# Designing a nanobody against a bacterial RelE/ParE family toxin

The target, a type II toxin-antitoxin system RelE/ParE family toxin: MPSKKVGLHEAAFAEAQAAYDWYATRNPAAAAAFIDELDHAIEQIGMFPDTGPSHLSGTRRYVMRRFPFTVIYRERERTIEIVAVAHARRRPGYWKERLKH

The starting nanobody, numbered sequentially rather than by an antibody scheme: EVQLVESGGGLVQAGGSLGLSCSASGLIFGPYEMGWYRQAPGKQREFVARISLFGNTNYADTVKGRFTISRDNAKNTVYLQMNSLKPEDTAVYYCSSSGGGDDDYWGQGTLVTVSS

Predicted structure:
Amino acid sequence: MPSKKVGLHEAAFAEAQAAYDWYATRNPAAAAAFIDELDHAIEQIGMFPDTGPSHLSGTRRYVMRRFPFTVIYRERERTIEIVAVAHARRRPGYWKERLKH
Amino acid sequence: EVQLVESGGGLVQAGGSLGLSCSASGLIFGPYEMGWYRQAPGKQREFVARISLFGNTNYADTVKGRFTISRDNAKNTVYLQMNSLKPEDTAVYYCSSSGGGDDDYWGQGTLVTVSS
């Protein structure tokens, strides 16, 4: 199946960058693994957007297997928007304001 | 309005090098993937290279080892360093980005001519 193009909300981009930076200062191998798993998650989301479990406010989620993050996304007409790269300790739904665009 | 602006094209002799850049402005969403495509006269547009947010790259077989893609995430800018150029590399080069909503975005292109 053709995959949809994926873009990150500004705040989701910042979250992904912050997570990477945190790992990179502590364990470069973990930082590399985080990027690999995030890239894989985004590829899967683009290819199979309907398979992620439904989540709050019409979003879906992809739970990263090796890291305590969940990728929150929504399907647009021709693209997929990553709304958050949410750490497991964040308040559920903290990203909802990002959907009003 | 989303704009992609390519620059750096020109005339170069075979075996030479040329660097292209593409700046994105007006994006609502940060593009996870940016890339380069090219179109020679009378041919279909073809994939050249792509790069993800964190530096994972893919190249067409015809350019591997000669071209290098990179990006500056703070500037939403993608670069293509082209070395060991061949006349077959002559084309209009387009940058691409996803991250401005529902549509793919393409620049207006920059012409690269490689003379033998």
């Amino acid at each position: 199946m053709p995959s949809k193009k994926v873009g990150l909300h500004e705040a989701a981009f910042a979250e992904a960058q912050a997570a990477y930076d945190w790992y990179a200062t502590r364990n470069p191998a973990a930082a590399a693994a985080f990027i690999d798993e995030l890239d894989h998650a985004i590829e899967q989301i683009g290819m199979f957007p309907d398979t992620g479990p439904s989540h709050l406010s019409g979003t879906r989620r992809y739970v990263m297997r090796r890291f305590p993050f969940t990728v929150i996304y929504r399907e647009r007409e021709r693209t997929i928007e990553i709304v958050a790269v949410a750490h497991a300790r964040r308040r559920p739904g903290y990203w909802k304001e990002r959907l009003k665009h | 309005e989303v704009q992609l602006v390519e620059s750096g094209g020109g005339l170069v002799q075979a075996g030479g090098s040329l660097g292209l850049s593409c700046s994105a402005s007006g994006l609502i969403f940060g593009p996870y993937e940016m890339g380069w495509y090219r179109q020679a006269p009378g041919k279909q547009r073809e994939f050249v290279a792509r790069i993800s947010l964190f530096g994972n790259t893919n190249y067409a077989d015809t350019v591997k080892g000669r071209f290098t893609i990179s990006r500056d995430n703070a500037k939403n800018t993608v670069y293509l360093q082209m070395n060991s150029l061949k006349p077959e590399d002559t084309a209009v080069y387009y940058c691409s980005s996803s991250g401005g909503g529902d549509d793919d975005y393409w620049g207006q292109g920059t012409l690269v001519t490689v003379s033998s």

Every structure and outcome here is a computer prediction, not a laboratory measurement.

## The three binding loops

Q: With Tyr32→Phe in CDR1 and Gly101→Asp and Asp104→Leu in CDR3, does the nanobody bind more tightly or more loosely?

A: More loosely, the prediction says, so the starting design remains the current lead. The changes remove a hydroxyl and move a negative charge along CDR3. Neither design can be placed reliably on the target, so no contacts explain the difference.

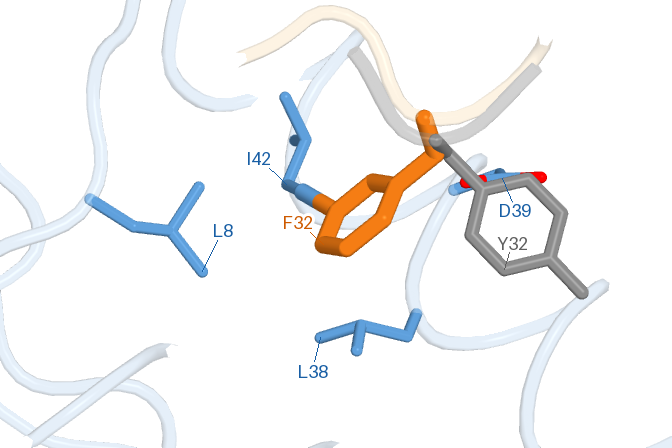
Tyr32→Phe near target Leu8, Leu38, Asp39 and Ile42, with the earlier binder laid onto the variant's pose (old side chain gray, new orange, target residues blue). Here and below, any dashes link polar atoms that lie close in one sampled model; only those that persist from model to model count as bonds in the text.

Q: Is the variant with Tyr32→Arg and Asp104→Lys better, worse or tied?

A: Worse in predicted binding, and it is set aside. Both changes make the binder more positive, but with the binding geometry still uncertain, the cause is unknown.

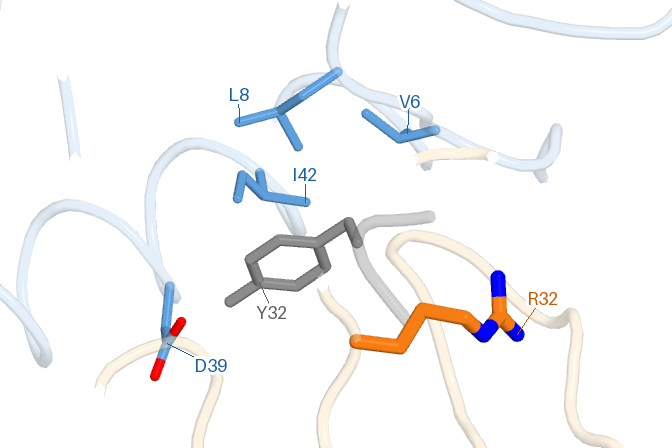
Tyr32→Arg beside target Val6, Leu8, Asp39 and Ile42.

Q: Are Gly30→Leu in CDR1 and Ser52→Asn in CDR2 likely to strengthen binding?

A: Yes, the predicted gain is large, and this becomes the current lead. A well-defined complex now appears. Binder Leu30 forms a backbone-to-backbone hydrogen bond with Leu8 on a target strand and rests against Phe13 on a target helix, while binder Asn52 hydrogen-bonds to target Asp39. Leucine offers a nonpolar surface that glycine lacks, which may help anchor the loop, though the two changes cannot be credited separately.

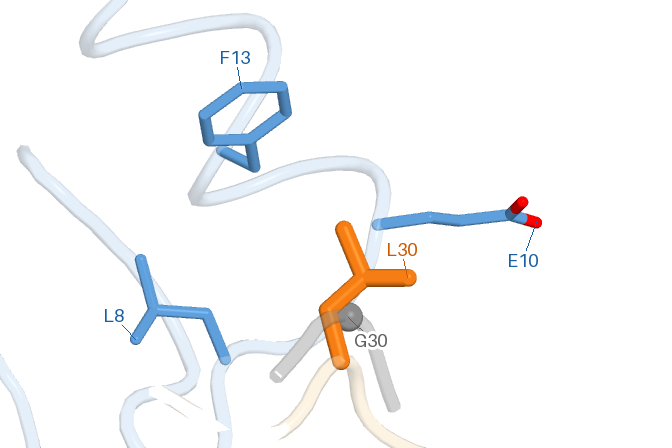
Gly30→Leu with target Leu8, Glu10 and Phe13.

Q: Will Leu30→Glu, Leu53→Lys and Asp104→Asn, one in each loop, let the binder engage more strongly?

A: No, predicted binding is far weaker, and the variant has no dependable placement. In the current lead, both leucines touch target Phe13, binder Leu53 also meets target Leu8, and binder Asp104 forms a salt bridge with target Lys5. Putting charges on that hydrophobic patch is probably costly, and removing the bridging acid may add to it.

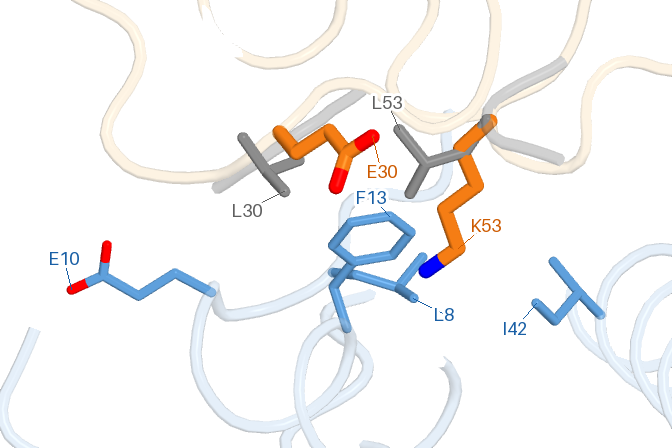
Leu30→Glu and Leu53→Lys, laid onto the earlier pose near target Leu8, Glu10, Phe13 and Ile42.

Q: What is the expected outcome of Asn52→Thr in CDR2 with Ser98→Ala in CDR3?

A: Improved binding is expected, and both changes are kept. Binder Thr52 preserves the hydrogen bond to target Asp39, and Ala98 lies against target Lys5 as the serine does. The new contacts are elsewhere: binder Tyr32 hydrogen-bonds to the backbone of target Asp39, and binder Phe54 settles against that same residue. The pair may help the loops sit more snugly on the helix.

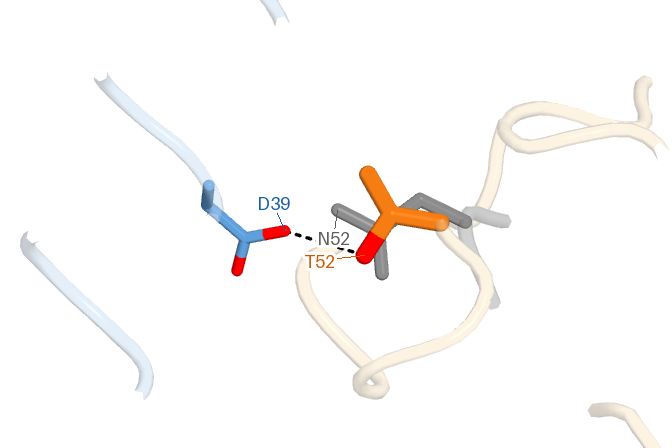
Asn52→Thr next to target Asp39.

## CDR2 and the target's helices

Q: How would you summarise the effect of Phe54→Leu?

A: Reduced predicted binding, so phenylalanine stays. Its ring spans target Phe13, Ala16, Ile35, Leu38 and Asp39, whereas leucine reaches only Ile35, Leu38 and Asp39. Binder Tyr32 also loses its bond to the target backbone, and binder Glu33 comes near the like-charged target Glu43. This largely nonpolar site seems to need breadth as well as hydrophobicity.

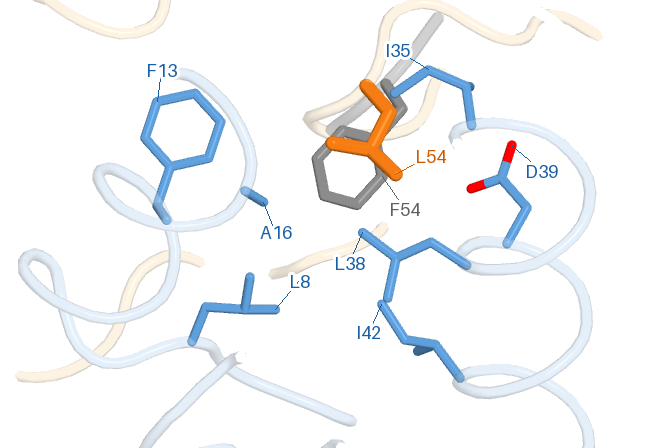
Phe54→Leu among target Leu8, Phe13, Ala16, Ile35, Leu38, Asp39 and Ile42.

Q: Do Thr52→Asp, Phe54→Tyr and the CDR3 change Asp103→Tyr tighten or loosen binding?

A: They are predicted to loosen it greatly, leaving no credible docking arrangement. Aspartate at binder position 52 would face target Asp39, replacing a hydrogen bond with possible repulsion, and Tyr54 would bring a hydroxyl into the nonpolar site. Binder Asp103's salt bridge to target Arg78 is also given up. The individual costs are unresolved, and the current lead stands.

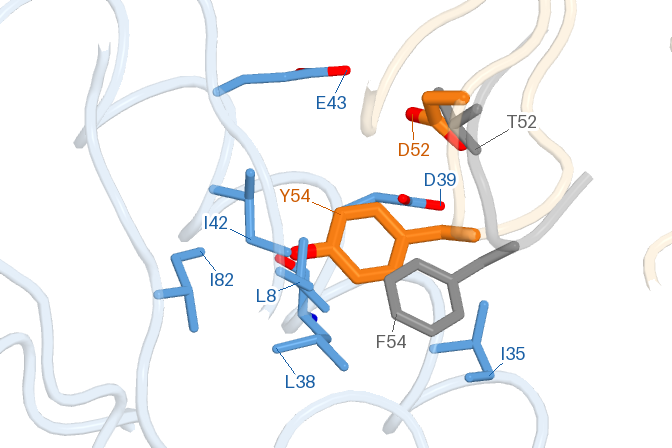
Phe54→Tyr and Thr52→Asp, laid onto the earlier pose near target Leu8, Ile35, Leu38, Asp39, Ile42 and Glu43.

## CDR1 and the target's strands

Q: Does Phe29→Gln count as better, worse or a tie?

A: Better, by prediction, and it joins the current lead. The phenylalanine lies across target Gly7, Leu8, His9, Glu81 and His101. Glutamine keeps the Gly7 and Glu81 contacts and adds a hydrogen bond to target Thr79. Meanwhile, binder Leu30 and Phe54 close onto target Leu8, and binder Asp104 onto target Lys5. A slimmer, polar side chain apparently suits this partly polar surface and may leave its neighbours room to fit.

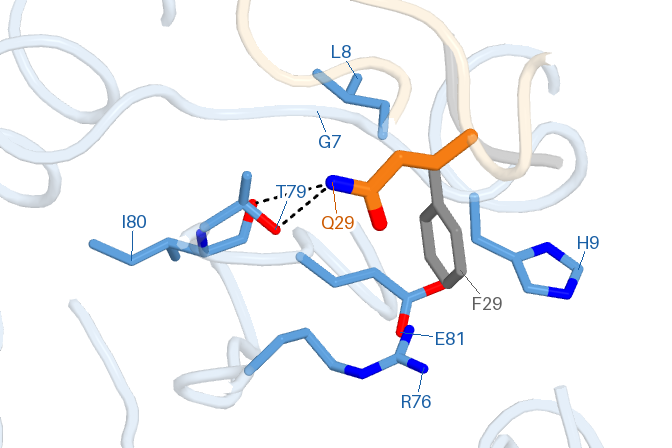
Phe29→Gln with target Gly7, Leu8, His9, Arg76, Thr79, Ile80 and Glu81.

Q: Is Gln29→Phe together with Leu30→Ile likely to strengthen binding?

A: No, it is predicted to weaken binding sharply and is dropped. Binder Phe29 regains its former contacts at the expense of the bond to target Thr79. Binder Ile30 retains the backbone bond to target Leu8 and touches target Glu10 and Phe13, but neither it nor binder Phe54 packs against that leucine now. The previous variant implicates the return to phenylalanine, while isoleucine's share is uncertain.

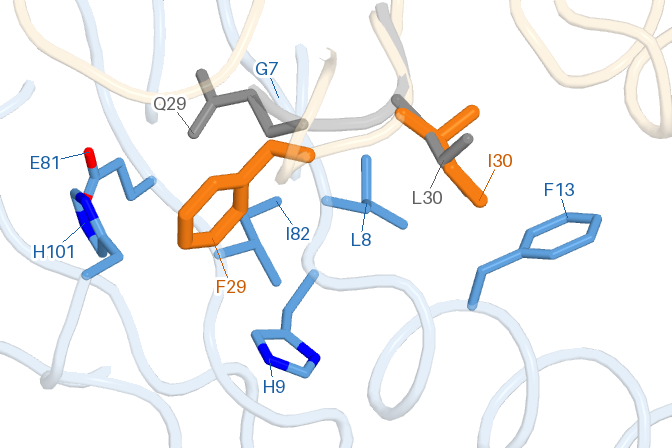
Gln29→Phe and Leu30→Ile near target Gly7, Leu8, His9, Phe13 and Glu81.

## The charged rim and the hydrophobic centre

Q: Will Asn56→Arg in CDR2, with Asp102→Glu and Asp103→Tyr in CDR3, engage the target more strongly?

A: Yes, modelled binding is stronger, and all three carry forward. Binder Asn56 hydrogen-bonds to target Asp39, whereas the longer, positive arginine forms salt bridges with both Asp39 and Glu43, a helical turn apart on the target. Binder Glu102 rests against target Arg78, which the shorter aspartate only grazes. Binder Tyr103 stays against that arginine but gives up the salt bridge. Better charge matching on the acidic helix is a plausible contributor, though no change is isolated.

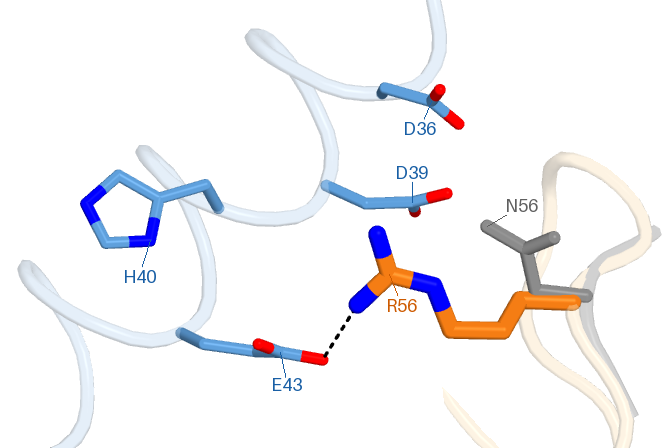
Asn56→Arg beside target Asp36, Asp39, His40 and Glu43.

Q: What should we expect from Tyr32→Asp and Phe54→His?

A: Greatly diminished binding is expected, with the binder's position no longer clear. In the current lead, Tyr32 covers target Val6, Leu8, Asp39 and Ile42, hydrogen-bonds to Asp39 and pairs with the Val6 backbone. Binder Phe54 fills the neighbouring site between target Leu8 and the helices. An acid and a smaller polar ring probably cover this surface poorly, and the acid may repel target Asp39.

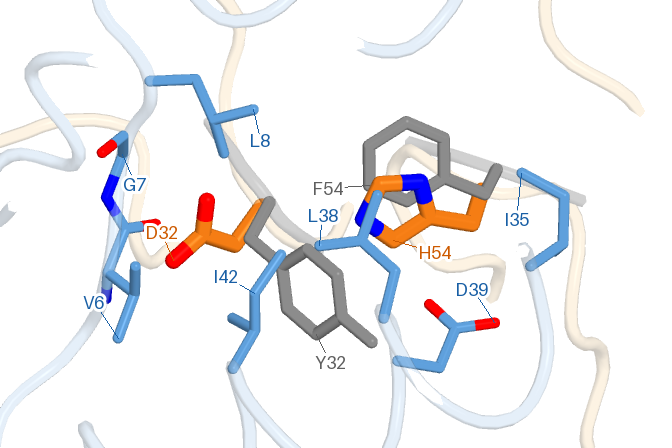
Tyr32→Asp and Phe54→His, laid onto the earlier pose near target Val6, Leu8, Ile35, Leu38, Asp39 and Ile42.

Q: In brief, what do Leu30→Tyr in CDR1 and Gly99→Phe in CDR3 do to binding?

A: They reduce it heavily in the prediction, and neither is kept. Binder Tyr30 holds the backbone bond to target Leu8 but loses the packing there. Binder Phe99 leans on target Lys5, where glycine only skims the surface. Binder Gln29 loses its bonds to target Thr79 and Ile80, and binder Glu102 leaves target Arg78, suggesting that the added bulk displaces the loops.

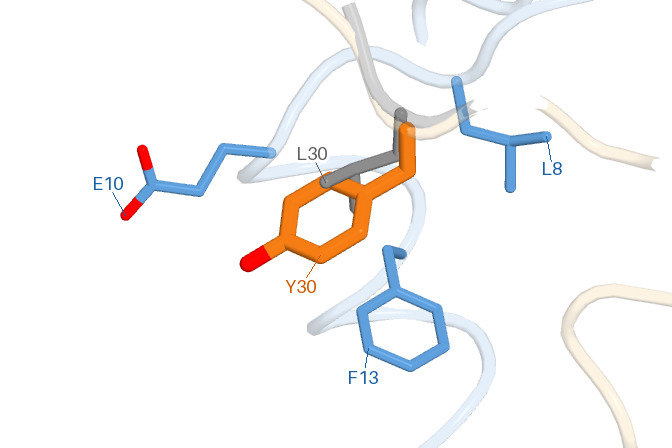
Leu30→Tyr with target Leu8, Glu10 and Phe13.

Q: Does the variant with Tyr32→Ser, Leu53→Ser and Asp104→Asn bind more tightly or more loosely than the current lead?

A: Far more loosely, as modelled. Binder Ser32 still bonds to target Val6 but no longer reaches target Leu8, Asp39 or Ile42, and binder Ser53 hardly meets target Leu8 and Phe13. Binder Arg56 also loses its bridge to target Asp39. Closer contact between binder Asn104 and target Lys5, and a new salt bridge from binder Glu102 to target Arg78, apparently cannot offset the lost hydrophobic coverage.

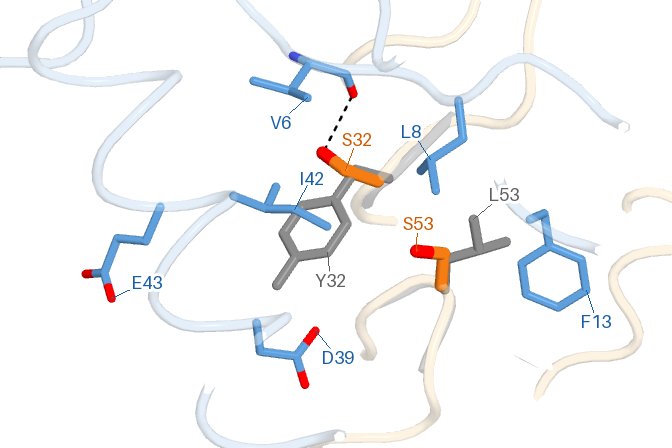
Tyr32→Ser and Leu53→Ser near target Val6, Leu8, Phe13, Asp39, Ile42 and Glu43.

Q: Which label fits Glu102→Arg in CDR3: better, worse or tie?

A: Worse, by a wide predicted margin, so glutamate stays. It lies against target Arg78, while arginine finds no lasting partner, plausibly because the positive charges repel. The effect spreads: binder Leu30 and Phe54 lose their packing with target Leu8, and binder Gln29 its bond to target Ile80. New contacts from binder Tyr32 and Arg50 to target Glu43 do not compensate.

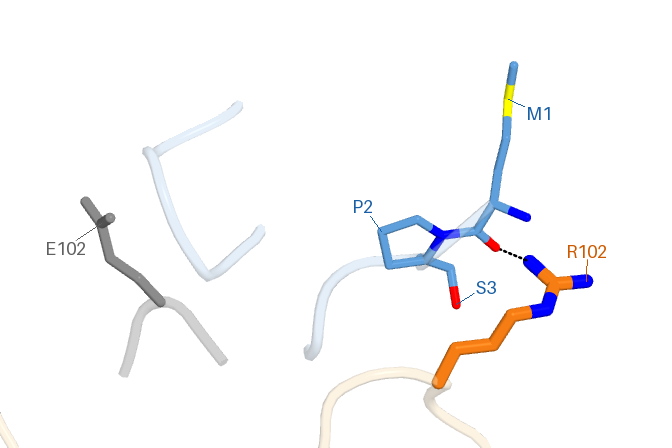
Glu102→Arg with target Met1, Pro2 and Ser3, the earlier binder laid onto the variant's pose.

## CDR1 and its neighbouring loops

Q: Are Ile28→Trp and Tyr32→His likely to make binding stronger?

A: No, computed binding is much weaker, and the current lead holds. Binder Trp28 gains contact with target Arg76 and His101, where isoleucine merely brushes the arginine. Binder His32 keeps tyrosine's hydrogen bonds but stops packing against target Leu8 and Asp39, and binder Leu30 also loses its packing with that leucine. Extra contact at the edge may be a poor trade for coverage at the centre.

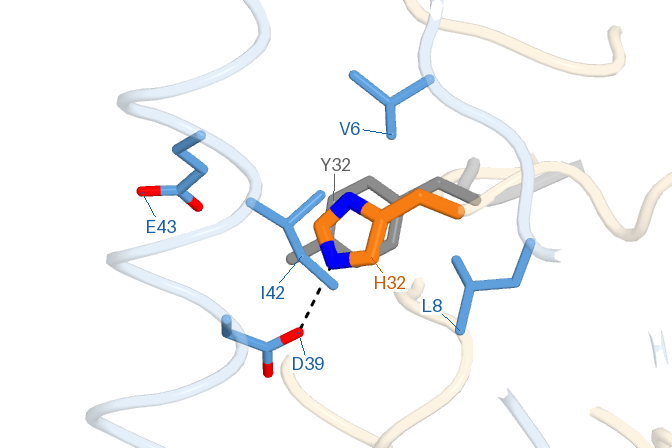
Tyr32→His among target Val6, Leu8, Asp39, Ile42 and Glu43.

Q: Will Gln29→Phe and Leu30→Asn give a stronger hold on the target?

A: No, the predicted hold is far weaker. Binder Phe29 touches target Gly7 and Leu8 but cannot make glutamine's hydrogen bonds to target Arg76, Thr79 and Ile80. Binder Asn30 adds a bond to the target Leu8 backbone, yet loses leucine's packing with target Leu8, Glu10 and Phe13. The current lead's order, polar at 29 and nonpolar at 30, seems the better match.

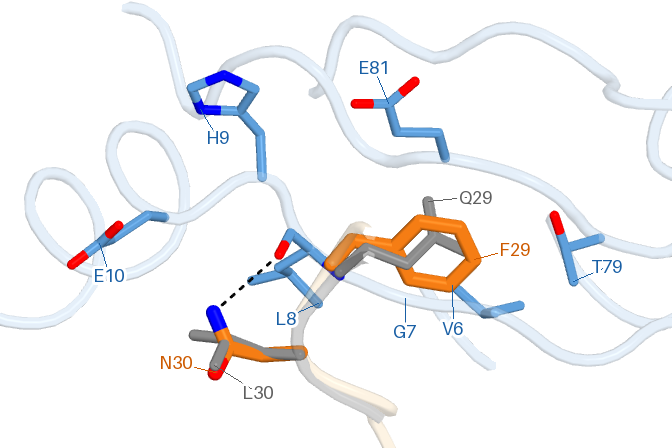
Gln29→Phe and Leu30→Asn beside target Gly7, Leu8, Glu10, Thr79 and Glu81.

Q: What outcome is expected for Tyr32→Trp with the CDR3 changes Gly99→Pro and Glu102→Gly?

A: Much poorer binding is expected, so none is adopted. Binder Trp32 keeps tyrosine's packing and extends to target Leu38, but lacks the hydrogen bond to target Asp39. Binder Pro99, like glycine, has little contact, and Gly102 scarcely reaches target Arg78. Binder Gln29 also loses its bonds to target Thr79 and Ile80. The larger ring or altered CDR3 flexibility could be responsible.

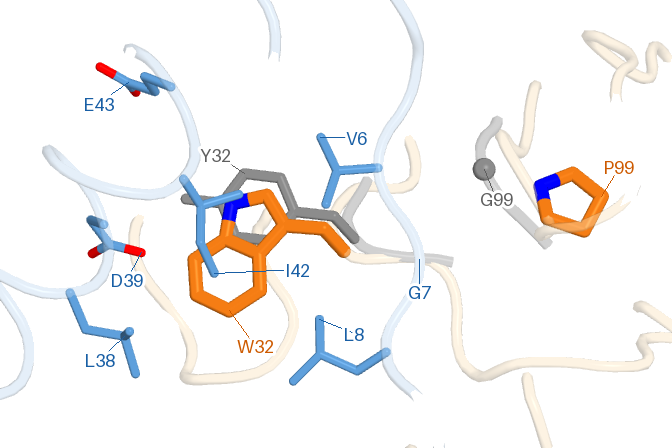
Tyr32→Trp and Gly99→Pro near target Val6, Gly7, Leu8, Leu38, Asp39 and Ile42.

Q: What is the net effect of Pro31→Ile, Tyr32→Asn and Arg56→Lys?

A: A steep fall in predicted binding, leaving the current lead in place. Binder position 31 makes only glancing contact either way. Binder Asn32 keeps the backbone bond to target Val6 but packs only against target Ile42. Binder Lys56, though still positive, makes no persistent contact in place of arginine's bridges to target Asp39 and Glu43. Charge alone may be insufficient there, although the CDR1 changes cloud that reading.

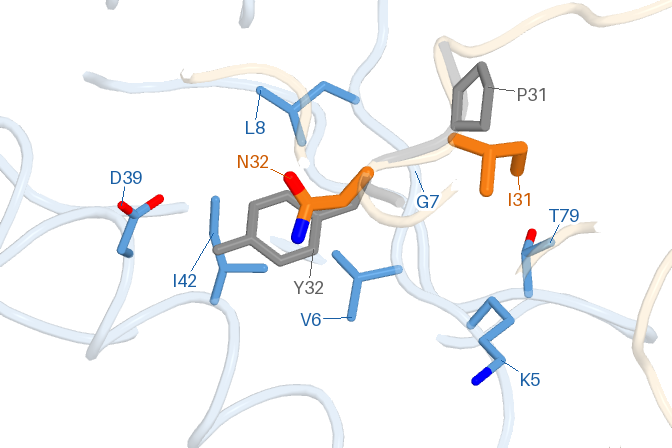
Tyr32→Asn and Pro31→Ile with target Lys5, Val6, Gly7, Leu8, Asp39, Ile42 and Thr79.

Q: Is binding tighter or looser with Phe54→Asn in CDR2 and Gly101→His in CDR3?

A: Far looser, according to the prediction, and the variant is set aside. Binder Asn54 touches target Ile35 and hydrogen-bonds to target Asp39 but leaves the rest of the ring's site, while binder Thr52 loses its own bond to that aspartate. Binder His101, like glycine, only grazes target Thr79, and binder Glu102 shifts from target Arg78 to Arg76. Lost hydrophobic contact is the likeliest cause, in line with Phe54→Leu.

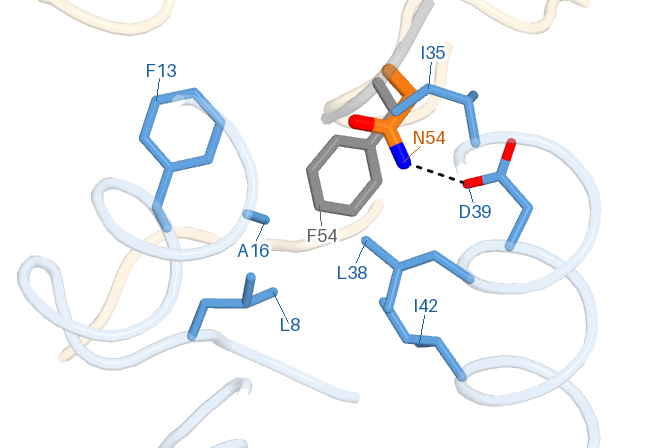
Phe54→Asn among target Leu8, Phe13, Ala16, Ile35, Leu38, Asp39 and Ile42.

## The whole interface

The best design carries Phe29→Gln, Gly30→Leu, Ser52→Thr, Asn56→Arg, Ser98→Ala, Asp102→Glu and Asp103→Tyr. It is predicted to bind far better than the start, with a confidently modelled interface.

Its sequence: EVQLVESGGGLVQAGGSLGLSCSASGLIQLPYEMGWYRQAPGKQREFVARITLFGRTNYADTVKGRFTISRDNAKNTVYLQMNSLKPEDTAVYYCSSAGGGEYDYWGQGTLVTVSS

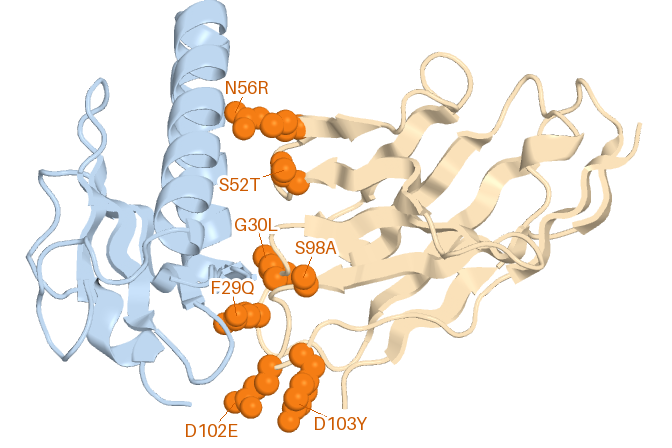
The whole final complex, with the target pale blue, the binder pale orange and side chains that differ from the start as orange spheres.

The predictions favor a binder that covers the hydrophobic surface around target Leu8, Phe13, Leu38 and Ile42. That means leucines at binder positions 30 and 53, a broad nonpolar ring at 54, and a tyrosine at 32 that both packs and hydrogen-bonds. CDR1 also pairs with the backbone of target Val6 and Leu8, but these bonds persist in many poorer variants and seem insufficient alone.

Around that centre, they favor matched polar groups on the binder: glutamine at 29 for target Arg76, Thr79 and Ile80, a small neutral hydrogen-bonding residue at 52 for target Asp39, and arginine at 56 for target Asp39 and Glu43. Binder Glu102 and Tyr103 sit against target Arg78, and binder Ala98 against target Lys5. The evidence is cleanest for binder positions 29, 54 and 102, each changed alone, and the rest is inferred from combined changes.

The predictions argue against small or charged side chains in the hydrophobic centre, like charges facing target Asp39 or Arg78, and extra bulk in CDR1 or CDR3 that gains a local contact while disturbing those around it.